# Designing a nanobody against a U2A'/phosphoprotein 32 family domain

The target is a eukaryotic U2A'/phosphoprotein 32 family A C-terminal domain-containing protein.

Target sequence: MHLRGYKAPAIENFGSTHDQFDTVDLTDNEIRKLDGFPLLKRLKHIILTDNKIIRIAEDLTFQVPNLETLILSGNNFAELKDLDPLSLCKNLTFLTLAQCPVALKPNYRLYVVFRIPNVSLLMSVLVSYFFIK

Starting nanobody, numbered sequentially: QVQLVESGGGSAQPGGSLRLSCAVSGSLTDENVMGWFRQAPGKQRELVARIASGLDETNYADSVKGRFTISRDNGWNTVYLQSNSLKPEDSAVYYCNVIDVLPETDGVEKYWGQGTQVTVSS

The predicted pose of the binder on its target:
């Protein structure tokens, strides 16, 4: 599902979406929080490239319980501890925070692997979305 | 190649102690996470404890906090789990796990041991 470039300030602005997609592309919006999904059991892949996200809902794993891929490239995350809610996402294996301030922190990759035990691919630099497809 | 050899499992009485060891052979980067997982019959594998090189940080499952201690040998890639005040609920196969953060890729390498049985009598 492609929801690119709508300048939406929140994920709730798309809250009428039915639980029928495994992938949502929210690239180039103005989202500030990774929060506001309805219960989406089928959703596995979320692309949030070039948004303004600074925080993650503590209960994200209840909103999207089967999340496997999270692309947060080009967002505003600055503190390692702000990633901690992702530790509850048991299926999260692919994560990127390329071009976020947090990716420049000392020990960033070690911290992510330590806090999010199922992550097996962590990109430290901006990579084309085509690589994932 | 990296290989993990676990030892120290066995039987204990309630309230007893066991010290699990995991010797890691091969080369790891300076950025790695070592830890222990366990799996009881009919249950999912669960994290017990982890220790990150370079961060000097540890993480414990709530069920073992205050009773178990994870540590590393300064001289080599050996990780220990000192398991005190053992309960019958601690009975499980314990697996050593290592995650190595690769310096020149976007990836990690994950390694698992064969497992060692811990049995706490009732």
């Amino acid at each position: 599902m492609h929801l690119r470039g709508y300048k939406a300030p929140a994920i709730e602005n798309f809250g009428s979406t039915h639980d029928q997609f495994d992938t949502v592309d929210l690239t180039d919006n103005e989202i500030r929080k990774l929060d506001g999904f309805p219960l989406l059991k089928r959703l596995k892949h979320i692309i949030l490239t070039d948004n303004k996200i600074i925080r993650i809902a503590e209960d994200l794993t209840f909103q999207v319980p089967n999340l496997e891929t999270l692309i947060l490239s080009g967002n505003n995350f600055a503190e390692l501890k702000d990633l901690d809610p992702l530790s509850l996402c048991k299926n999260l294996t692919f994560l990127t925070l390329a071009q976020c301030p947090v990716a420049l922190k000392p020990n960033y990759r070690l911290y992510v692997v330590f806090r999010i035990p199922n992550v097996s691919l962590l990109m430290s630099v901006l990579v084309s979305y085509f690589f994932i497809k | 190649q990296v290989q993990l050899v676990e030892s120290g499992g066995g039987s204990a009485q309630p309230g007893g102690s066991l010290r699990l060891s995991c010797a890691v052979s091969g080369s790891l980067t300076d950025e790695n996470v070592m830890g222990w997982f366990r799996q009881a019959p009919g249950k999912q594998r669960e994290l017990v404890a982890r220790i990150a090189s370079g961060l000097d940080e540890t993480n414990y499952a709530d069920s073992v906090k205050g009773r178990f201690t994870i540590s590393r040998d300064n001289g080599w890639n050996t990780v220990y789990l000192q398991s005190n005040s053992l309960k019958p609920e601690d009975s499980a196969v314990y697996y050593c796990n290592v995650i190595d953060v690769l310096p020149e890729t976007d990836g990690v390498e994950k390694y698992w041991g064969q497992g060692t049985q811990v049995t706490v009598s009732s």

All structures and binding effects here are computed predictions, not measurements.

## Trial 1: Val33Leu, Ala52Tyr, Lys110Ile

Q: The binder's Val33 contacts target Val113 and Phe114, its Ala52 meets target Leu110 and Phe114, and its Lys110 hydrogen-bonds to the target's Asn118 backbone. What happens with leucine, tyrosine and isoleucine in their respective places?

A: Computed binding drops sharply, so the starting design remains the baseline. No reliable pose emerges. Tyrosine may overfill alanine's small space, though any of the changes could be responsible.

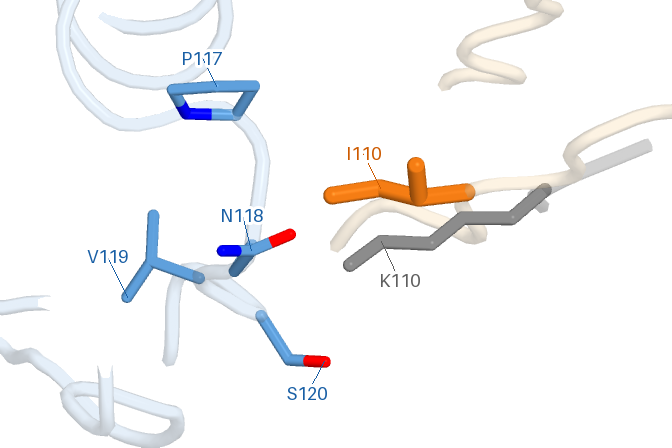
Isoleucine in place of Lys110 near target Asn118, with the old side chain gray, the new one orange and target residues blue. Here and below, any dashes link polar atoms that lie close in one sampled model; the text counts only contacts that most of the models share.

## Trial 2: Glu31Tyr, Ala52Phe, Pro103Ala

Q: Ala52 sits against target Leu110 and Phe114, Glu31 grazes target Asn107 and Leu110, and Pro103 brushes target Arg109. How does the binder fare with tyrosine in place of Glu31, phenylalanine in place of Ala52 and alanine in place of Pro103?

A: It ranks far lower, and the baseline stands. Again it cannot be placed with confidence. Both trials put a ring at 52, which suggests crowding there.

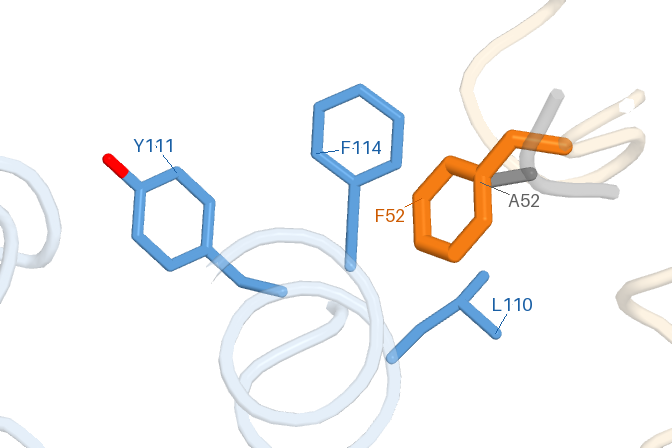
Phenylalanine in place of Ala52, with target Leu110, Tyr111 and Phe114.

## Trial 3: Gly54Asn, Glu57Leu, Glu109Lys

Q: In CDR2, Gly54 skims target Asn107 and Glu57 rests on target Phe114, while CDR3's Glu109 makes no lasting contact. What do asparagine, leucine and lysine do in their respective places?

A: Predicted binding is improved, and this becomes the baseline. Leu57 reaches target Tyr111 as well as Phe114, and a hydrophobic side chain plausibly suits those rings better than a charge. Asn54 touches only lightly and Lys109 stays clear. The binder's Asp106 gains a salt bridge to target Arg109, replacing backbone hydrogen bonds from Leu102 and Thr105. No single change can claim the gain.

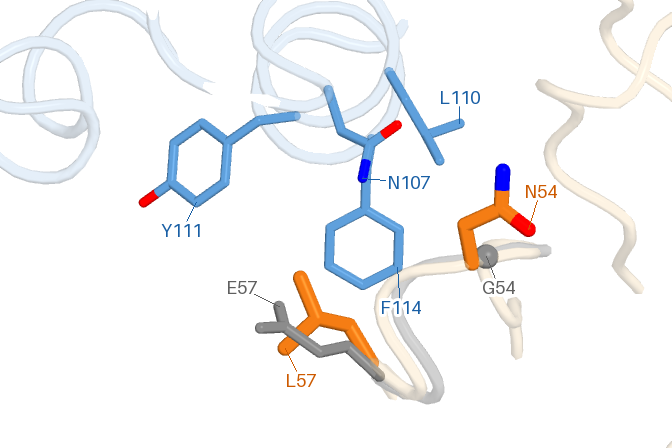
Leucine in place of Glu57 and asparagine in place of Gly54, with target Asn107, Leu110, Tyr111 and Phe114.

## Trial 4: Asn32Gly, Leu55Phe, Leu57Asp

Q: Asn32 grazes target Leu110, Leu55 covers target Asn107, Leu110 and Tyr111, and Leu57 lies on target Tyr111 and Phe114. What about glycine, phenylalanine and aspartate, respectively?

A: Together they are expected to reduce affinity greatly and are dropped. Phe55 keeps only target Leu110, and Asp57 only Phe114. Uncovering Tyr111 and setting a charge beside a ring probably both cost something.

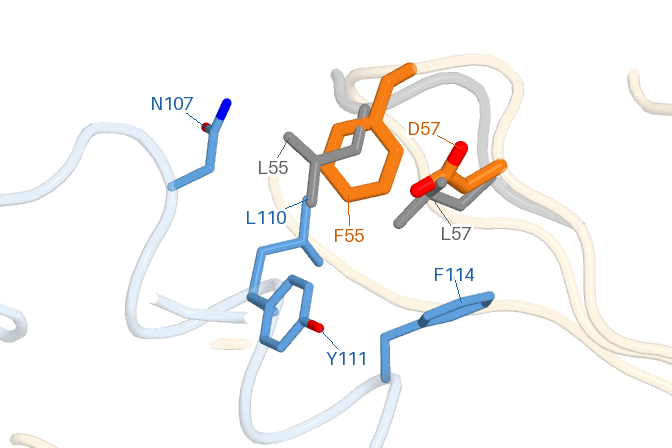
Phenylalanine in place of Leu55 and aspartate in place of Leu57, with target Asn107, Leu110, Tyr111 and Phe114.

## Trial 5: Arg50Lys

Q: CDR2's Arg50 leans on target Phe114 and Pro117. What does lysine in place of Arg50 do?

A: Computed binding goes up, and lysine joins the baseline. It still lies against Phe114 and also hydrogen-bonds to that residue's backbone, while the binder's Glu31 gains a hydrogen bond to target Asn107. The smaller charged tip may fit more easily here.

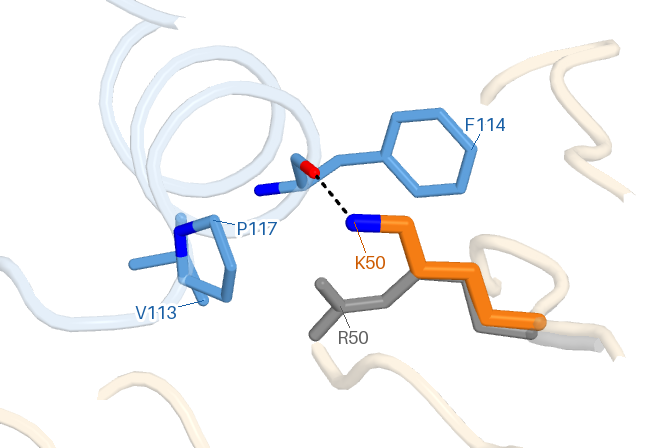
Lysine in place of Arg50, with target Val113, Phe114 and Pro117.

## Trial 6: Ile51Val, Ala52Ser, Val108Thr

Q: Ile51 brushes target Phe114, Ala52 meets target Leu110 and Phe114, and Val108 touches target Val113. How do valine, serine and threonine fare in their respective places?

A: The design ranks higher, and all three are carried forward. Each keeps its predecessor's contacts, while the binder's Leu55 loses target Leu110. The contacts don't explain the gain, but serine is evidently small enough for position 52.

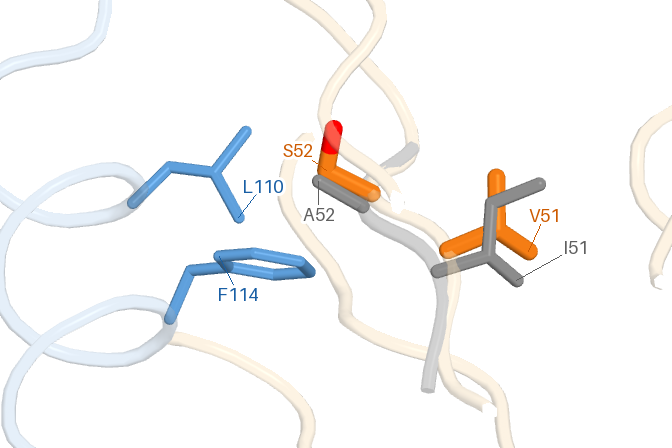
Serine in place of Ala52 and valine in place of Ile51, with target Leu110 and Phe114.

## Trial 7: Lys50Arg

Q: Lys50 lies on target Phe114 and hydrogen-bonds to its backbone. What happens with arginine in place of Lys50 on this baseline?

A: Predicted binding is reduced, so lysine stays. Arginine keeps the packing but loses the hydrogen bond. It did bond to this backbone in the starting design, so lysine's advantage may depend on the surrounding loop.

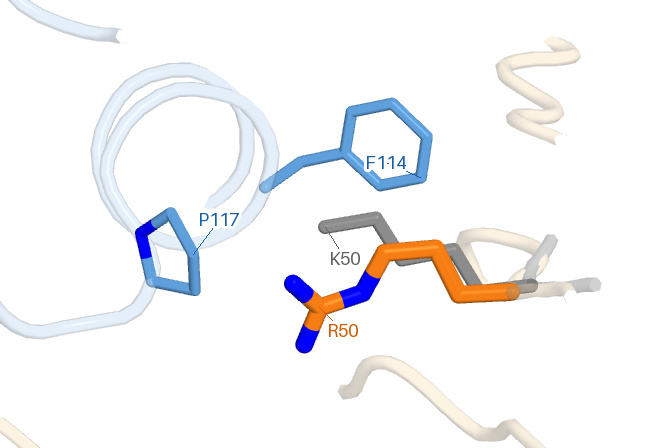
Arginine in place of Lys50, with target Phe114 and Pro117.

## Trial 8: Glu31Lys, Ser53Thr, Pro103Ile

Q: CDR1's Glu31 hydrogen-bonds to target Asn107 and touches Leu110, while Ser53 and Pro103 skim target Leu110 and Arg109. What follows from lysine in place of Glu31, threonine in place of Ser53 and isoleucine in place of Pro103?

A: The set is predicted to be harmful and is left behind. Lys31 keeps glutamate's contacts, but Thr53 and Ile103 make no stable ones. Backbone hydrogen bonds to target Arg109 replace the Asp106 salt bridge, and the binder's Ser52 and Thr108 lose target Leu110 and Val113. That may be a poor trade.

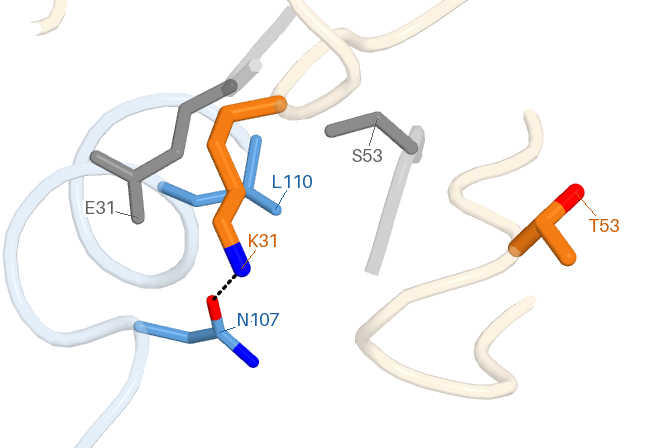
Lysine in place of Glu31 and threonine in place of Ser53, with target Asn107 and Leu110.

## Trial 9: Leu57Asn, Thr58Ser, Lys110Leu

Q: Leu57 covers target Tyr111 and Phe114, while the binder's Thr58 and Lys110 only graze target Phe114 and Pro117. What about asparagine, serine and leucine, respectively?

A: Computed binding falls steeply, with no dependable pose, and the baseline holds. The likeliest cause is the polar residue at 57, since leucine there has the only substantial contacts of the three.

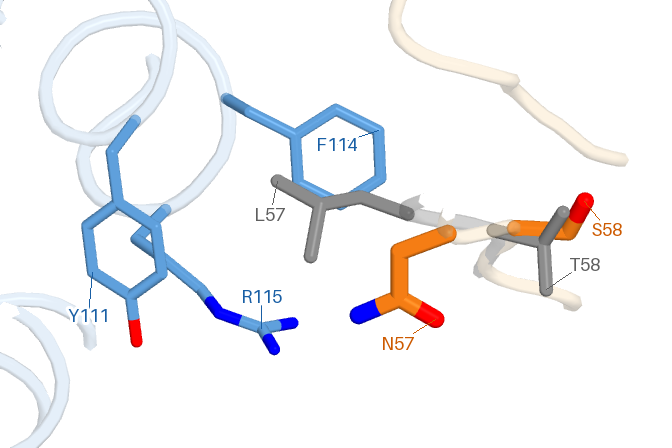
Asparagine in place of Leu57 and serine in place of Thr58, overlaid on the baseline's pose, with target Tyr111, Phe114 and Arg115.

## Trial 10: Val33Phe, Asn54Leu, Pro103Phe

Q: Val33 touches target Phe114, Asn54 now rests on target Asn107 and Leu110, and Pro103 brushes target Arg109. How does the binder do with phenylalanine in place of both Val33 and Pro103, and leucine in place of Asn54?

A: It ranks lower and is set aside. Phe33 reaches target Val113, and the Phe103 backbone hydrogen-bonds to target Arg109. But Leu54 makes only glancing contact, and the binder's Ile99 and Val101 lose Val113, perhaps displaced by the ring at 33.

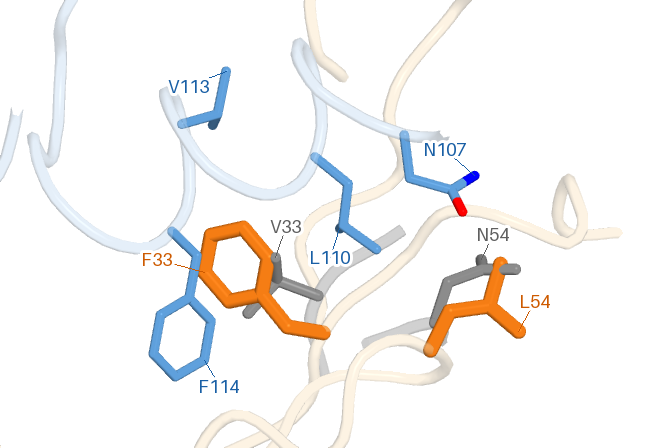
Phenylalanine in place of Val33 and leucine in place of Asn54, with target Asn107, Leu110, Val113 and Phe114.

## Trial 11: Asn54Tyr, Val101Ile, Asp106Thr

Q: Asn54 contacts target Asn107 and Leu110, and Val101 meets target Arg109, Leu110 and Val113. Asp106 forms a salt bridge with Arg109 and pairs backbone to backbone with target Leu122. What do tyrosine, isoleucine and threonine do in their respective places?

A: Predicted binding is reduced, and none is kept. Tyr54 and Ile101 retain the old contacts, but Thr106 comes away from the target. Losing aspartate's charge, along with the backbone pairing, is the probable cost.

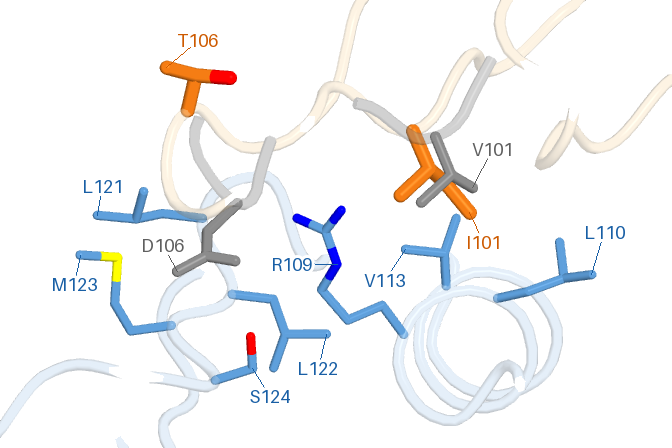
Isoleucine in place of Val101 and threonine in place of Asp106, with target Arg109, Leu110, Val113 and Leu121 through Ser124.

## Trial 12: Asn32Lys, Leu57Tyr, Val101Ile

Q: Asn32 skims target Leu110, Leu57 lies on target Tyr111 and Phe114, and Val101 meets target Arg109, Leu110 and Val113. What happens with lysine, tyrosine and isoleucine, respectively?

A: The design ranks far lower, leaving the baseline in place. All three keep the old contacts. The binder's Glu31 loses target Asn107 and Leu110, while its Asn54 takes up a hydrogen bond to Asn107. Added bulk may shift the loops, though the contacts hardly explain so large a drop.

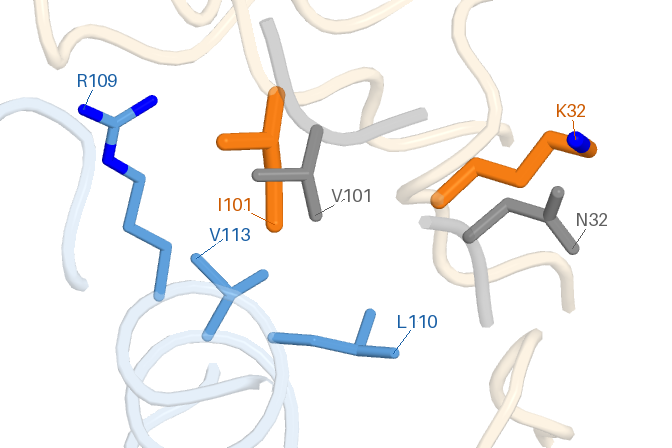
Isoleucine in place of Val101 and lysine in place of Asn32, with target Arg109, Leu110 and Val113.

## Trial 13: Asn54Thr, Pro103Tyr, Asp106Met

Q: Asn54 rests on target Asn107 and Leu110, Pro103 grazes target Arg109, and Asp106 holds target Arg109 and Leu122. What about threonine, tyrosine and methionine in their respective places?

A: Computed binding goes down, so the changes are discarded. Thr54 keeps only target Asn107, and Tyr103 remains peripheral. Met106 settles on target Met123, which apparently cannot make up for the lost salt bridge and backbone pairing.

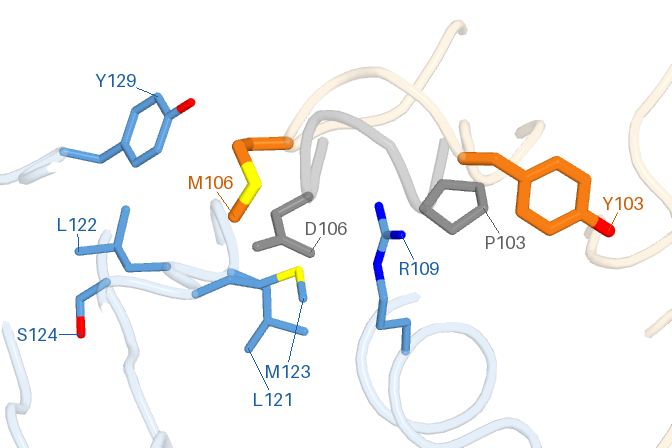
Methionine in place of Asp106 and tyrosine in place of Pro103, with target Arg109, Leu121 through Ser124 and Tyr129.

## Trial 14: Leu57Phe

Q: Leu57 lies against the rings of target Tyr111 and Phe114. How does phenylalanine in place of Leu57 compare?

A: This change is expected to reduce affinity, and leucine stays. Phe57 adds contact with target Leu110, and CDR3 gains hydrogen bonds to target Ser120 and Ser124. However, the binder's Glu31 loses target Asn107 and Leu110, and its Ser52 loses Phe114. Glu31 also lets go in the Tyr57 design, so a ring here may unseat other contacts.

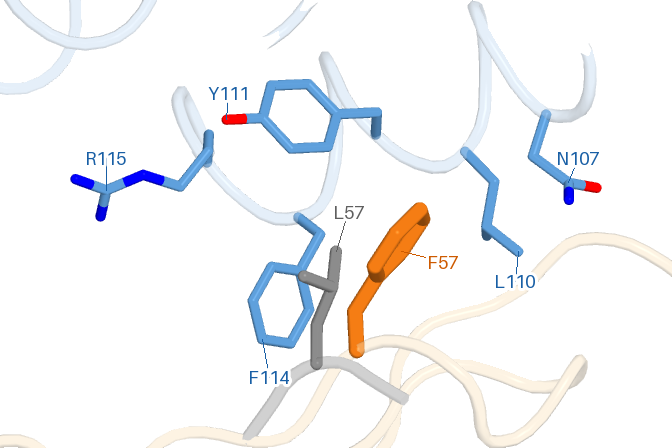
Phenylalanine in place of Leu57, with target Asn107, Leu110, Tyr111, Phe114 and Arg115.

## Trial 15: Val51Leu, Ser52Arg, Asp106Leu

Q: Val51 brushes target Phe114, Ser52 sits against target Leu110 and Phe114, and Asp106 holds target Arg109 and Leu122. What do leucine, arginine and leucine do in their respective places?

A: Predicted binding is greatly reduced, no trustworthy pose appears, and the baseline is kept. Crowding at 52 and removing the charge at 106 are both plausible causes.

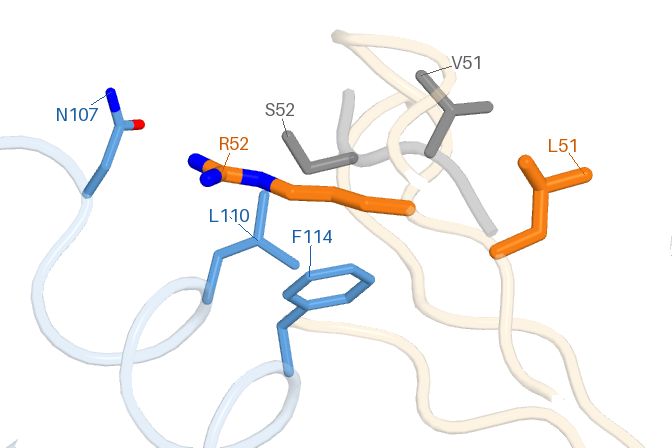
Arginine in place of Ser52 and leucine in place of Val51, with target Asn107, Leu110 and Phe114.

## The final design

The best design comes from trial 6 and carries Lys50, Val51, Ser52, Asn54, Leu57, Thr108 and Lys109. It ranks far higher than the start, with a moderately confident predicted interface.

Final sequence: QVQLVESGGGSAQPGGSLRLSCAVSGSLTDENVMGWFRQAPGKQRELVAKVSSNLDLTNYADSVKGRFTISRDNGWNTVYLQSNSLKPEDSAVYYCNVIDVLPETDGTKKYWGQGTQVTVSS

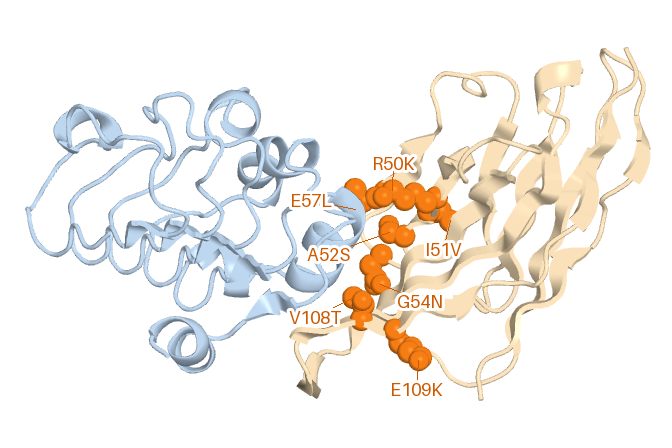
The final complex, with the target pale blue, the binder pale orange and side chains that differ from the start as orange spheres.

## What this target wants from a binder

The predictions favor close, modestly sized side chains on the target's helical patch of Leu110, Tyr111, Val113 and Phe114. The binder's Val33, Leu55, Leu57, Ile99 and Val101 supply the hydrophobic contact, joined by Ser52, Asn54, Asn59 and Thr108. Polar anchors surround them: Lys50 at the target's Phe114 backbone, Glu31 at its Asn107, and Asp106 at its Arg109 and Leu122.

The firmest predicted preferences, from single changes, are lysine over arginine at 50 and leucine over phenylalanine at 57. Grouped changes suggest keeping 52 small and 106 acidic, and avoiding polar or charged residues at 57. Extra bulk calls for caution, since every design that adds an aromatic ring ranks lower, even when the ring gains contacts.